Client: My target is a DUF86 domain-containing protein from unclassified Elusimicrobiota: MLDRERILAKSGELERYLKELDEVFPANIEEYKKIEKKRSCERILQLIIECLIDIAKLFVKNLRLGIPSGENDLLKKLSEAKVLSASSAAALQSMRGFRNILIHDYADVDDALVFKYVMENSGDFDKIRREFLEFLKNGK

The starting binder is a nanobody, numbered sequentially along its chain: QVQLVESGGGLVQAEGSLRLSCLVSGDTIDGKRIGWYRQAPGKQREFVARIWISSFTRYADSVRGRFTISKDNSKKTLYLQMGSLQPEDTAVYYCRLDLFYGYWGQGTQVTVSS

Predicted starting complex, target first:
């Protein structure tokens, strides 16, 4: 049984962070390198990815897809259950790695890498959110 | 190779309307930051409107309420519906796609007569 209220609440939280990223993230790398922009953008990105992972975990738990044998298995289970497309599951797995870089490699974070990632991959944040909501709407 | 081609410019009377299009080739536009800028004679290029994350939009204050940005992802086309046009809207309008590098179109002239 899906906890629809909790999933919808997390999705609303995610949408708010997506709006914040849309408003704050600059169109050019020189503006991004300014310390206030950089720090706020990195934090917003972390929050977005954490929300996506939290929703993924709620689906695995609520659908009783079993205890994952590892991190890749979590997302593979969601793709097999058709909660996410294969491409979206792969994108979310990549986001986990990216989030870990933001948290653990703070001193070595390459500004150009982060800027490139957001400018080229931010469409996947909303795509994954839409896939979660579509499953919730049509699921059972 | 990413290319952007604007169209739909022309001469229009004040208070009139015009719809600009920007066809993108060489990449998709879904989920990407894409927008319109304009440059009046003797002035710097200025932001007009853009659409990006979750299709959220942003407008320059000077056009808010009069212009509407939209897109069709399947046609790889960005639009700008311009209403209540005034002579100060006269400019060359440019489409811009933001990836790691910014890509510009050639521009389309909009002339608003009094």
């Amino acid at each position: 049984m899906l906890d629809r209220e909790r999933i919808l609440a997390k999705s609303g939280e995610l949408e708010r962070y997506l709006k914040e990223l849309d408003e704050v993230f600059p169109a050019n790398i020189e503006e991004y390198k300014k310390i206030e922009k950089k720090r706020s953008c990195e934090r917003i990105l972390q929050l977005i990815i954490e929300c996506l992972i939290d929703i993924a975990k709620l689906f695995v738990k609520n659908l009783r897809l079993g205890i994952p044998s590892g991190e890749n298995d979590l997302l593979k289970k969601l793709s097999e259950a058709k909660v996410l497309s294969a491409s979206s599951a792969a994108a979310l797995q990549s986001m986990r790695g990216f989030r870990n870089i933001l948290i653990h490699d703070y001193a070595d974070v390459d500004d150009a890498l982060v800027f490139k990632y957001v400018m080229e991959n931010s469409g996947d944040f909303d795509k994954i959110r839409r896939e979660f909501l579509e499953f919730l709407k049509n699921g059972k | 190779q990413v290319q952007l081609v604007e169209s739909g410019g022309g001469l229009v009377q004040a208070e009139g309307s015009l719809r600009l299009s920007c066809l993108v080739s060489g990449d998709t536009i879904d989920g990407k930051r894409i927008g319109w800028y304009r440059q009046a004679p003797g002035k710097q290029r200025e932001f007009v409107a853009r659409i990006w994350i979750s299709s959220f939009t942003r407008y320059a204050d000077s056009v808010r309420g009069r212009f509407t940005i939209s897109k069709d992802n399947s046609k790889k086309t960005l639009y700008l519906q311009m209403g209540s046009l005034q002579p100060e809207d006269t400019a060359v309008y440019y489409c811009r796609l933001d990836l790691f590098y910014g890509y510009w179109g050639q521009g389309t002239q909009v002339t608003v007569s009094s």

How does it sit?

Consultant: It lies across a mostly helical surface. In CDR2, Trp52 and Ile53 cover a patch that includes target Leu18, Leu21, Phe25 and Val118, while Arg50 forms a salt bridge with target Asp22. Arg33 in CDR1 hydrogen-bonds to the target's loop backbone at Phe25, and Phe100 in CDR3 rests against target Phe115 and Lys116. All structures and outcomes here are computed, with no experiment behind them.

Client: What does R33L/R50T/S54Y/R96S do to binding strength?

Consultant: Predicted binding strength falls sharply. The variant cannot be placed reliably. It gives up Arg33's backbone bond, Arg50's salt bridge and Ser54's hydrogen bond to target Asp126, whereas Arg96 only grazes the target. Losing several polar anchors is a plausible cause.

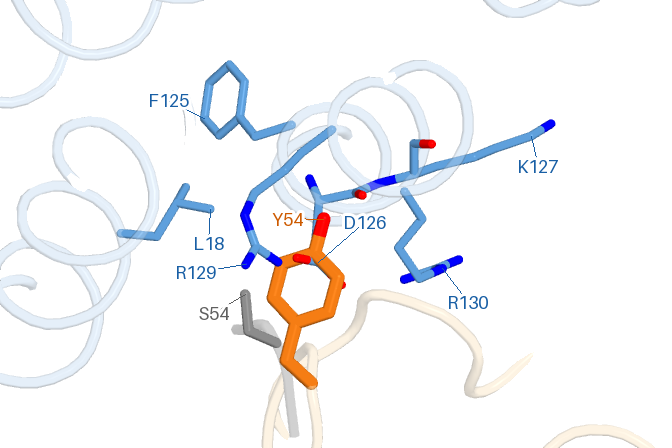
S54Y is laid onto the parent's pose near target Asp126 and Arg129, with the old side chain gray, the new one orange and target residues blue. Here and below, any dashes link polar atoms that lie close in one sampled model; the description keeps to bonds found in a majority of the models.

Client: Does S54Q/F56L cost us anything?

Consultant: Yes, a great deal of predicted binding is lost. Gln54 only brushes target Asp126 and Arg130, without serine's hydrogen bond. Leu56 keeps target Lys19 but trades Asp22 for Leu18, and Ile53 loses target Leu21. Glutamine may fit poorly here, though neither mutation is isolated.

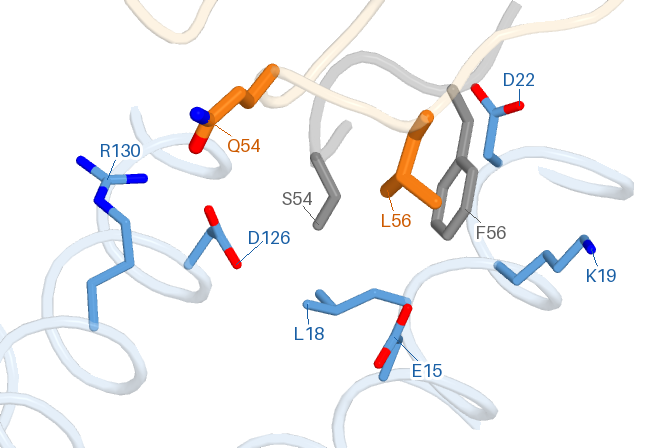
S54Q/F56L is shown with target Leu18, Lys19, Asp22 and Asp126.

Client: Does G31L/F56W make the binder stick better?

Consultant: No, modelled binding is much worse, with no trustworthy placement. Gly31 sits just within reach of target Ser122 and Gly123, and Phe56 lies against target Lys19 and Asp22. Both replacements add bulk, so crowding at either site is possible.

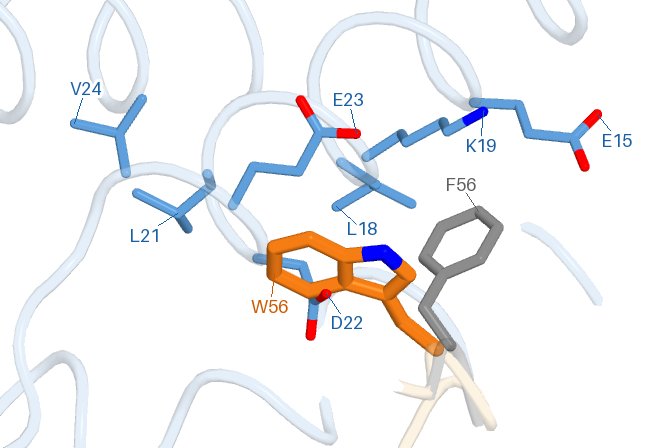
F56W is overlaid on the parent's pose beside target Lys19 and Asp22.

Client: Does F56L/F100E leave binding intact?

Consultant: No, it is predicted to impair binding. Glu100 gains a salt bridge to target Lys116, but loses Phe115 and approaches the similarly charged Glu120. Leu56 touches only target Leu18. The new ion pair probably cannot repay the repulsion and lost aromatic contact.

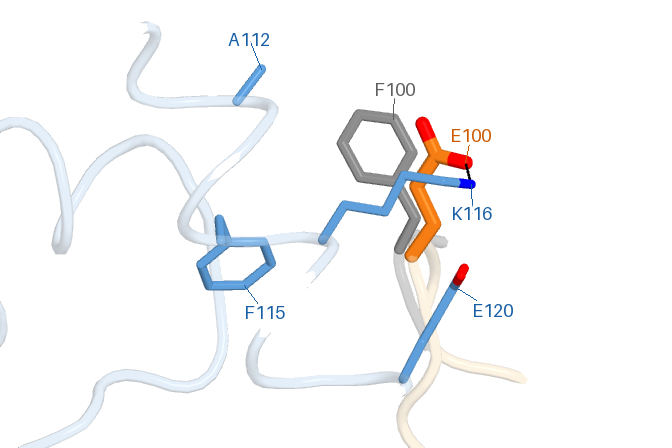
F100E appears with target Phe115, Lys116 and Glu120.

Client: How does G31L/R50G/S54V/D98H affect binding strength?

Consultant: Computed binding strength drops steeply, and no dependable complex emerges. Glycine cannot reproduce Arg50's salt bridge to target Asp22, and valine lacks the hydroxyl that Ser54 offers target Asp126. Those losses could suffice, but Leu31, or replacing Asp98 beside target Met119, may contribute.

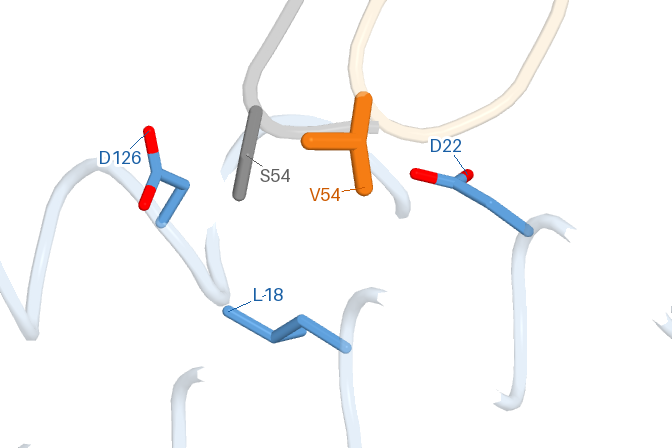
S54V is shown near target Leu18, Asp22 and Asp126.

Client: Is there a binding cost to I53L/S54M?

Consultant: No, it gains predicted binding and becomes the parent sequence. Leu53 keeps target Leu18, Leu21 and Asp22. Met54 gives up serine's hydrogen bond but stretches along target Glu15, Leu18, Asp126 and Arg129. A flexible, nonpolar chain may suit that leucine and the carbon stems of its charged neighbours, although the two mutations share the credit.

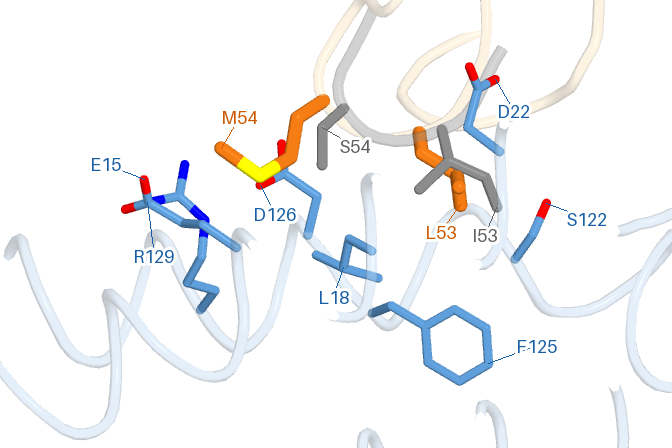
I53L/S54M is drawn among target Glu15, Leu18, Asp22, Asp126 and Arg129.

Client: Would F56L/F100Y give a tighter hold?

Consultant: No, predicted binding stays roughly where it is, so the parent sequence stands. Leu56 retains target Lys19 and Asp22 while losing Leu18. Tyr100 touches target Phe115 and Lys116, where the parent's Phe100 meets Lys116 and Glu120. These look like even exchanges.

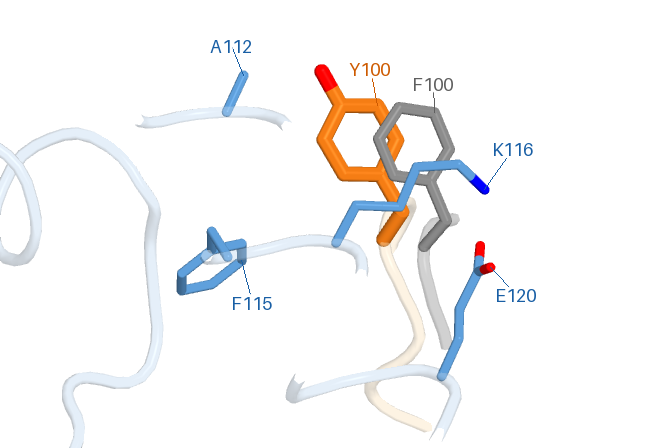
F100Y is shown beside target Phe115, Lys116 and Glu120.

Client: Does binding survive R33I/W52L/L53R/F100W?

Consultant: No, it is severely impaired in the prediction, and the binder's position is uncertain. In the parent, Trp52 spans target Leu21, Phe25, Val118 and Met119 and hydrogen-bonds to Ser122. Leucine offers neither that breadth nor that bond. Arg53 also brings charge toward the target's leucines, and Ile33 cannot bond to its loop as arginine does. Any of these could matter.

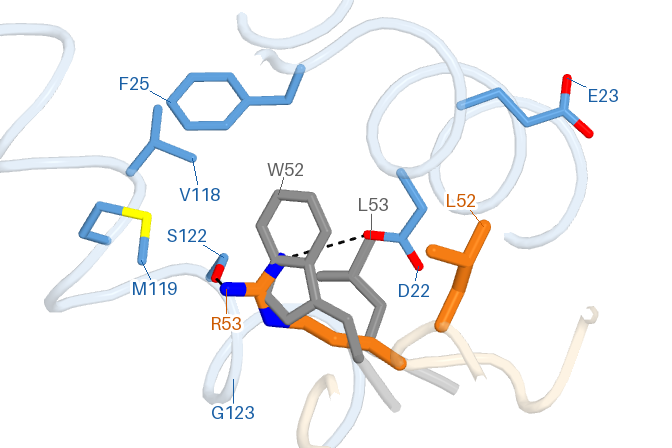
W52L/L53R appears with target Asp22, Phe25, Val118 and Ser122.

Client: What is the impact of S55D/F56L/F100Y/Y101P?

Consultant: Predicted binding strength increases, and this becomes the parent sequence. Leu56 and Tyr100 make the same contacts as in the neutral F56L/F100Y variant, which points to S55D, Y101P or both. Neither position touches the target consistently, so contacts do not explain the gain. Proline might help by restricting CDR3's shape.

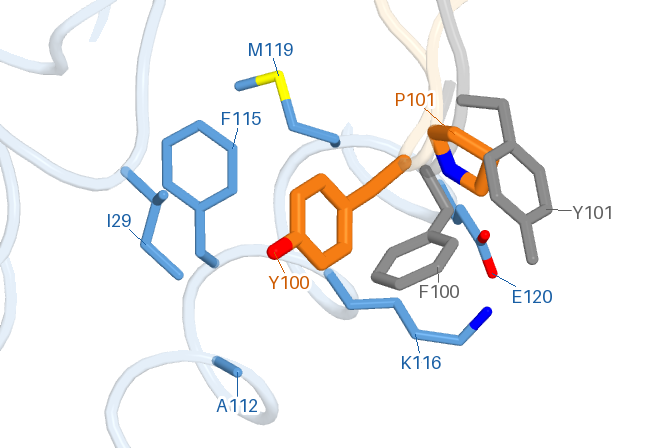
F100Y/Y101P is shown with target Ile29, Phe115 and Lys116.

Client: Do we give up any binding with D30N/W52F/L53E/L99N?

Consultant: Yes, the computed loss is large. Of tryptophan's many partners, Phe52 keeps only target Asp22. Glu53 leaves the target's leucines and pairs with Arg130, close to the negative Asp126. Asn30 loses aspartate's bridge to target Arg130, and Asn99 scarcely reaches target Glu120. Uncovering the hydrophobic patch is probably much of the problem.

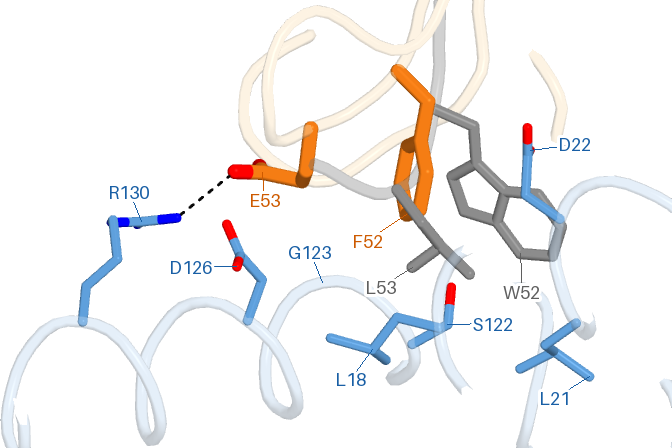
W52F/L53E is drawn with target Leu21, Asp22, Asp126 and Arg130.

Client: Does L53H/M54E help the binder stick?

Consultant: No, expected binding is far worse, with no convincing bound arrangement. Both parent side chains are nonpolar and touch target Leu18. Polar replacements likely suit it poorly, and Glu54 could be repelled by target Glu15 and Asp126.

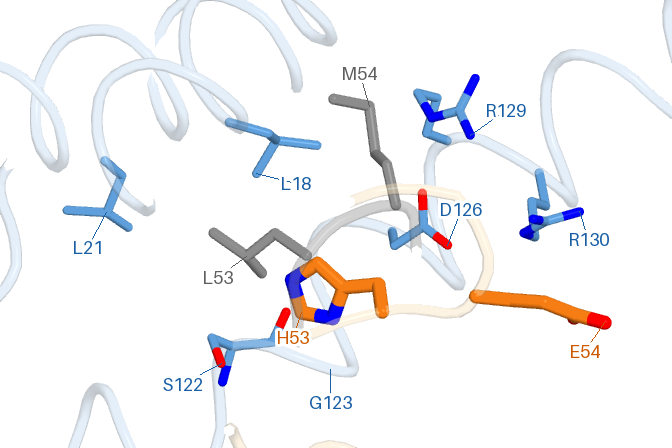
L53H/M54E appears near target Leu18, Leu21, Asp126 and Arg129.

Client: Is binding preserved with D30H/R33F/L99F/Y100W?

Consultant: No, predicted binding suffers badly, and the geometry is unresolved. Phenylalanine cannot replace Arg33's hydrogen bonds to the backbone of target Phe25 and Pro26, and His30 removes the charge that pairs with target Arg130. Larger rings at binder positions 99 and 100 may also be hard to accommodate.

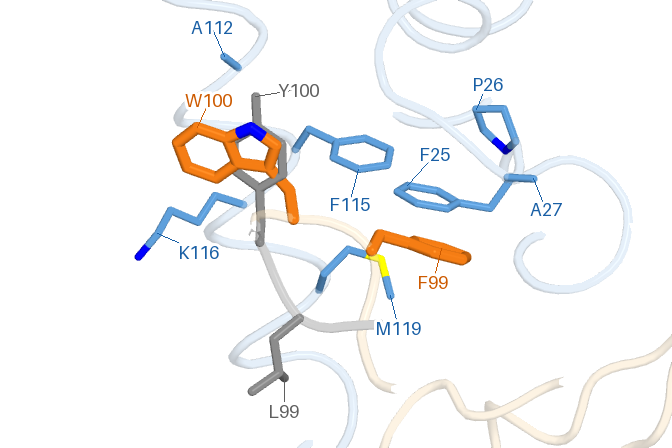
L99F/Y100W is shown with target Phe115, Lys116 and Met119.

Client: How does binding strength respond to W52Q/L53F/R58N/Y100D?

Consultant: It decreases greatly in the model, and the binder shifts. Phe53 takes over target Phe25, Val118 and Met119, previously covered by Trp52. The salt bridges from Arg50 and Arg58 to target Asp22 both disappear, and Asp100 lacks tyrosine's contact with target Phe115. Refilling the patch from a neighbouring position apparently cannot compensate.

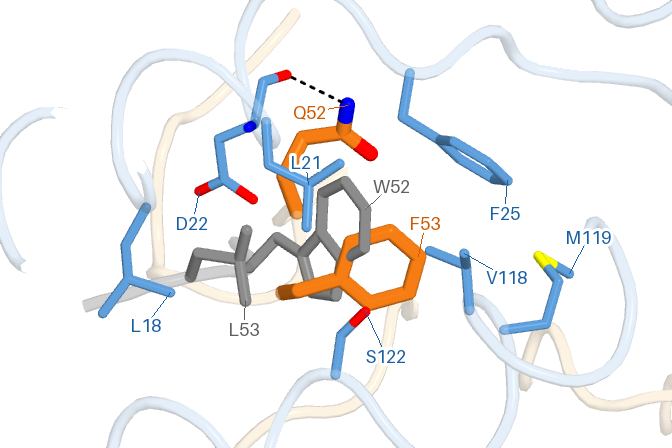
W52Q/L53F is drawn among target Asp22, Phe25, Val118 and Met119.

Client: Does K32R/G102P carry a penalty?

Consultant: No, predicted binding improves, making this the parent sequence. Lys32 has no stable partner, whereas Arg32 hydrogen-bonds to the backbone of target Glu120. Arg96 also gains a bond to the backbone of target Ala27. Pro102 makes no lasting contact but may stiffen CDR3, so either mutation could be responsible.

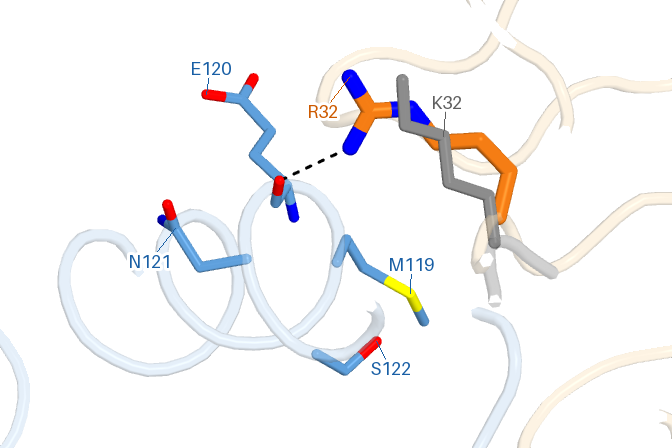
K32R is shown beside target Met119, Glu120 and Asn121.

Client: Does L53W/L99P strengthen the grip?

Consultant: No, modelled binding is worse. Trp53 reaches target Leu18 and Asp126 but loses leucine's contact and backbone hydrogen bond with Asp22. Pro99 only skims target Glu120, and Trp52 loses target Leu21. The larger ring may disturb its neighbours despite its new contacts, or proline may distort CDR3.

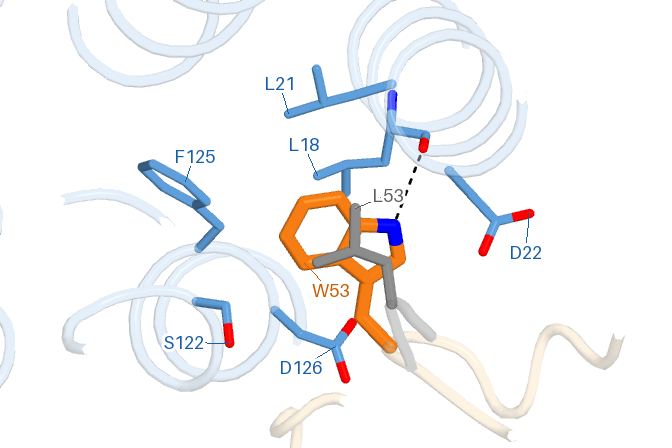
L53W appears with target Leu18, Leu21, Ser122 and Asp126.

Client: Does Y100L/P101D leave binding unharmed?

Consultant: No, it is expected to weaken binding. Tyr100 lies against target Ile29, Phe115 and Lys116, while Leu100 keeps only Lys116. That suggests a ring fills this spot better. Position 101 has no steady partner either way, though removing proline could loosen the loop.

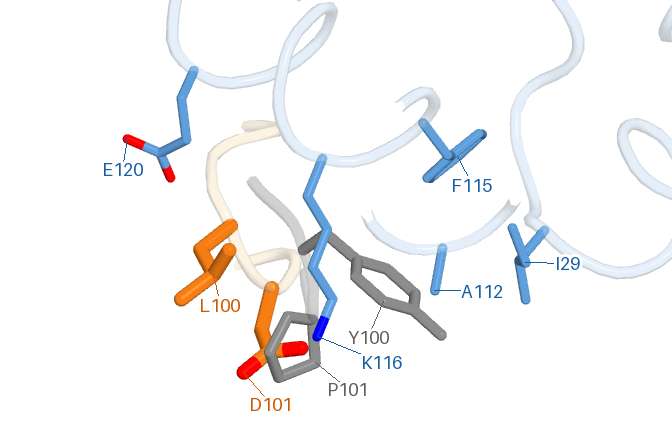
Y100L/P101D is shown near target Ile29, Phe115 and Lys116.

Client: What effect does R33S/R58S have?

Consultant: Predicted binding strength plunges, leaving no credible binding mode. In the parent, Arg33 bonds to the backbone of target Phe25 and touches Ala27 and Met119, while Arg58 forms a salt bridge with target Asp22. Short, uncharged serine presumably fills neither role, though the losses cannot be separated.

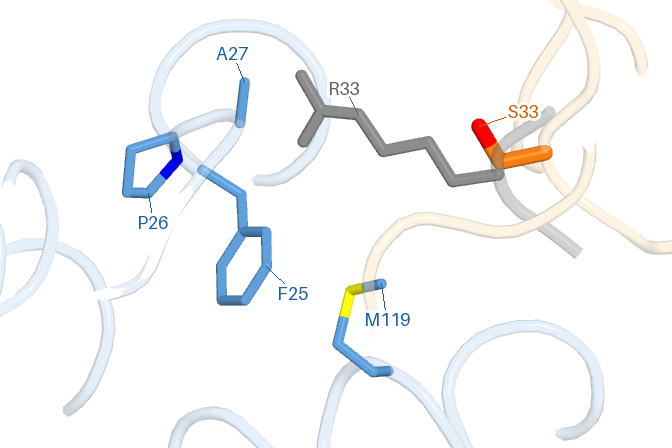
R33S is drawn with target Phe25, Pro26, Ala27 and Met119.

Client: Which design comes out best overall?

Consultant: The one combining I53L/S54M, S55D/F56L/F100Y/Y101P and K32R/G102P. Its predicted binding is far better than the starting design's, and its interface is modelled with confidence.

Its sequence is: QVQLVESGGGLVQAEGSLRLSCLVSGDTIDGRRIGWYRQAPGKQREFVARIWLMDLTRYADSVRGRFTISKDNSKKTLYLQMGSLQPEDTAVYYCRLDLYPPYWGQGTQVTVSS

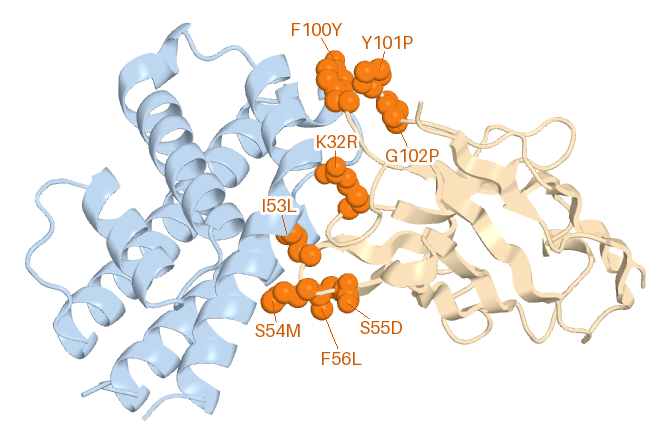
The whole final complex shows the target in pale blue and the binder in pale orange, with side chains that differ from the start as orange spheres.

Client: So what does this target want from a binder?

Consultant: The predictions favor a nonpolar centre in CDR2. Trp52 covers target Leu21, Phe25 and Val118 while hydrogen-bonding to Ser122, Leu53 sits alongside, and flexible Met54 reaches target Leu18. Position 56 accepts phenylalanine or leucine. In CDR3, they favor phenylalanine or tyrosine at 100, by target Phe115 and Lys116.

Around that centre they favor arginines: Arg50 and Arg58 pair with target Asp22, while Arg32, Arg33 and Arg96 bond to the target's backbone. Prolines at 101 and 102 accompany gains, perhaps by shaping the loop.

They argue against shrinking Trp52, putting polar or charged side chains at 53, placing acids at 54 or 100 near the target's own acids, and removing the arginines at 33, 50 or 58. Because every variant combines mutations, each single-position preference remains an inference.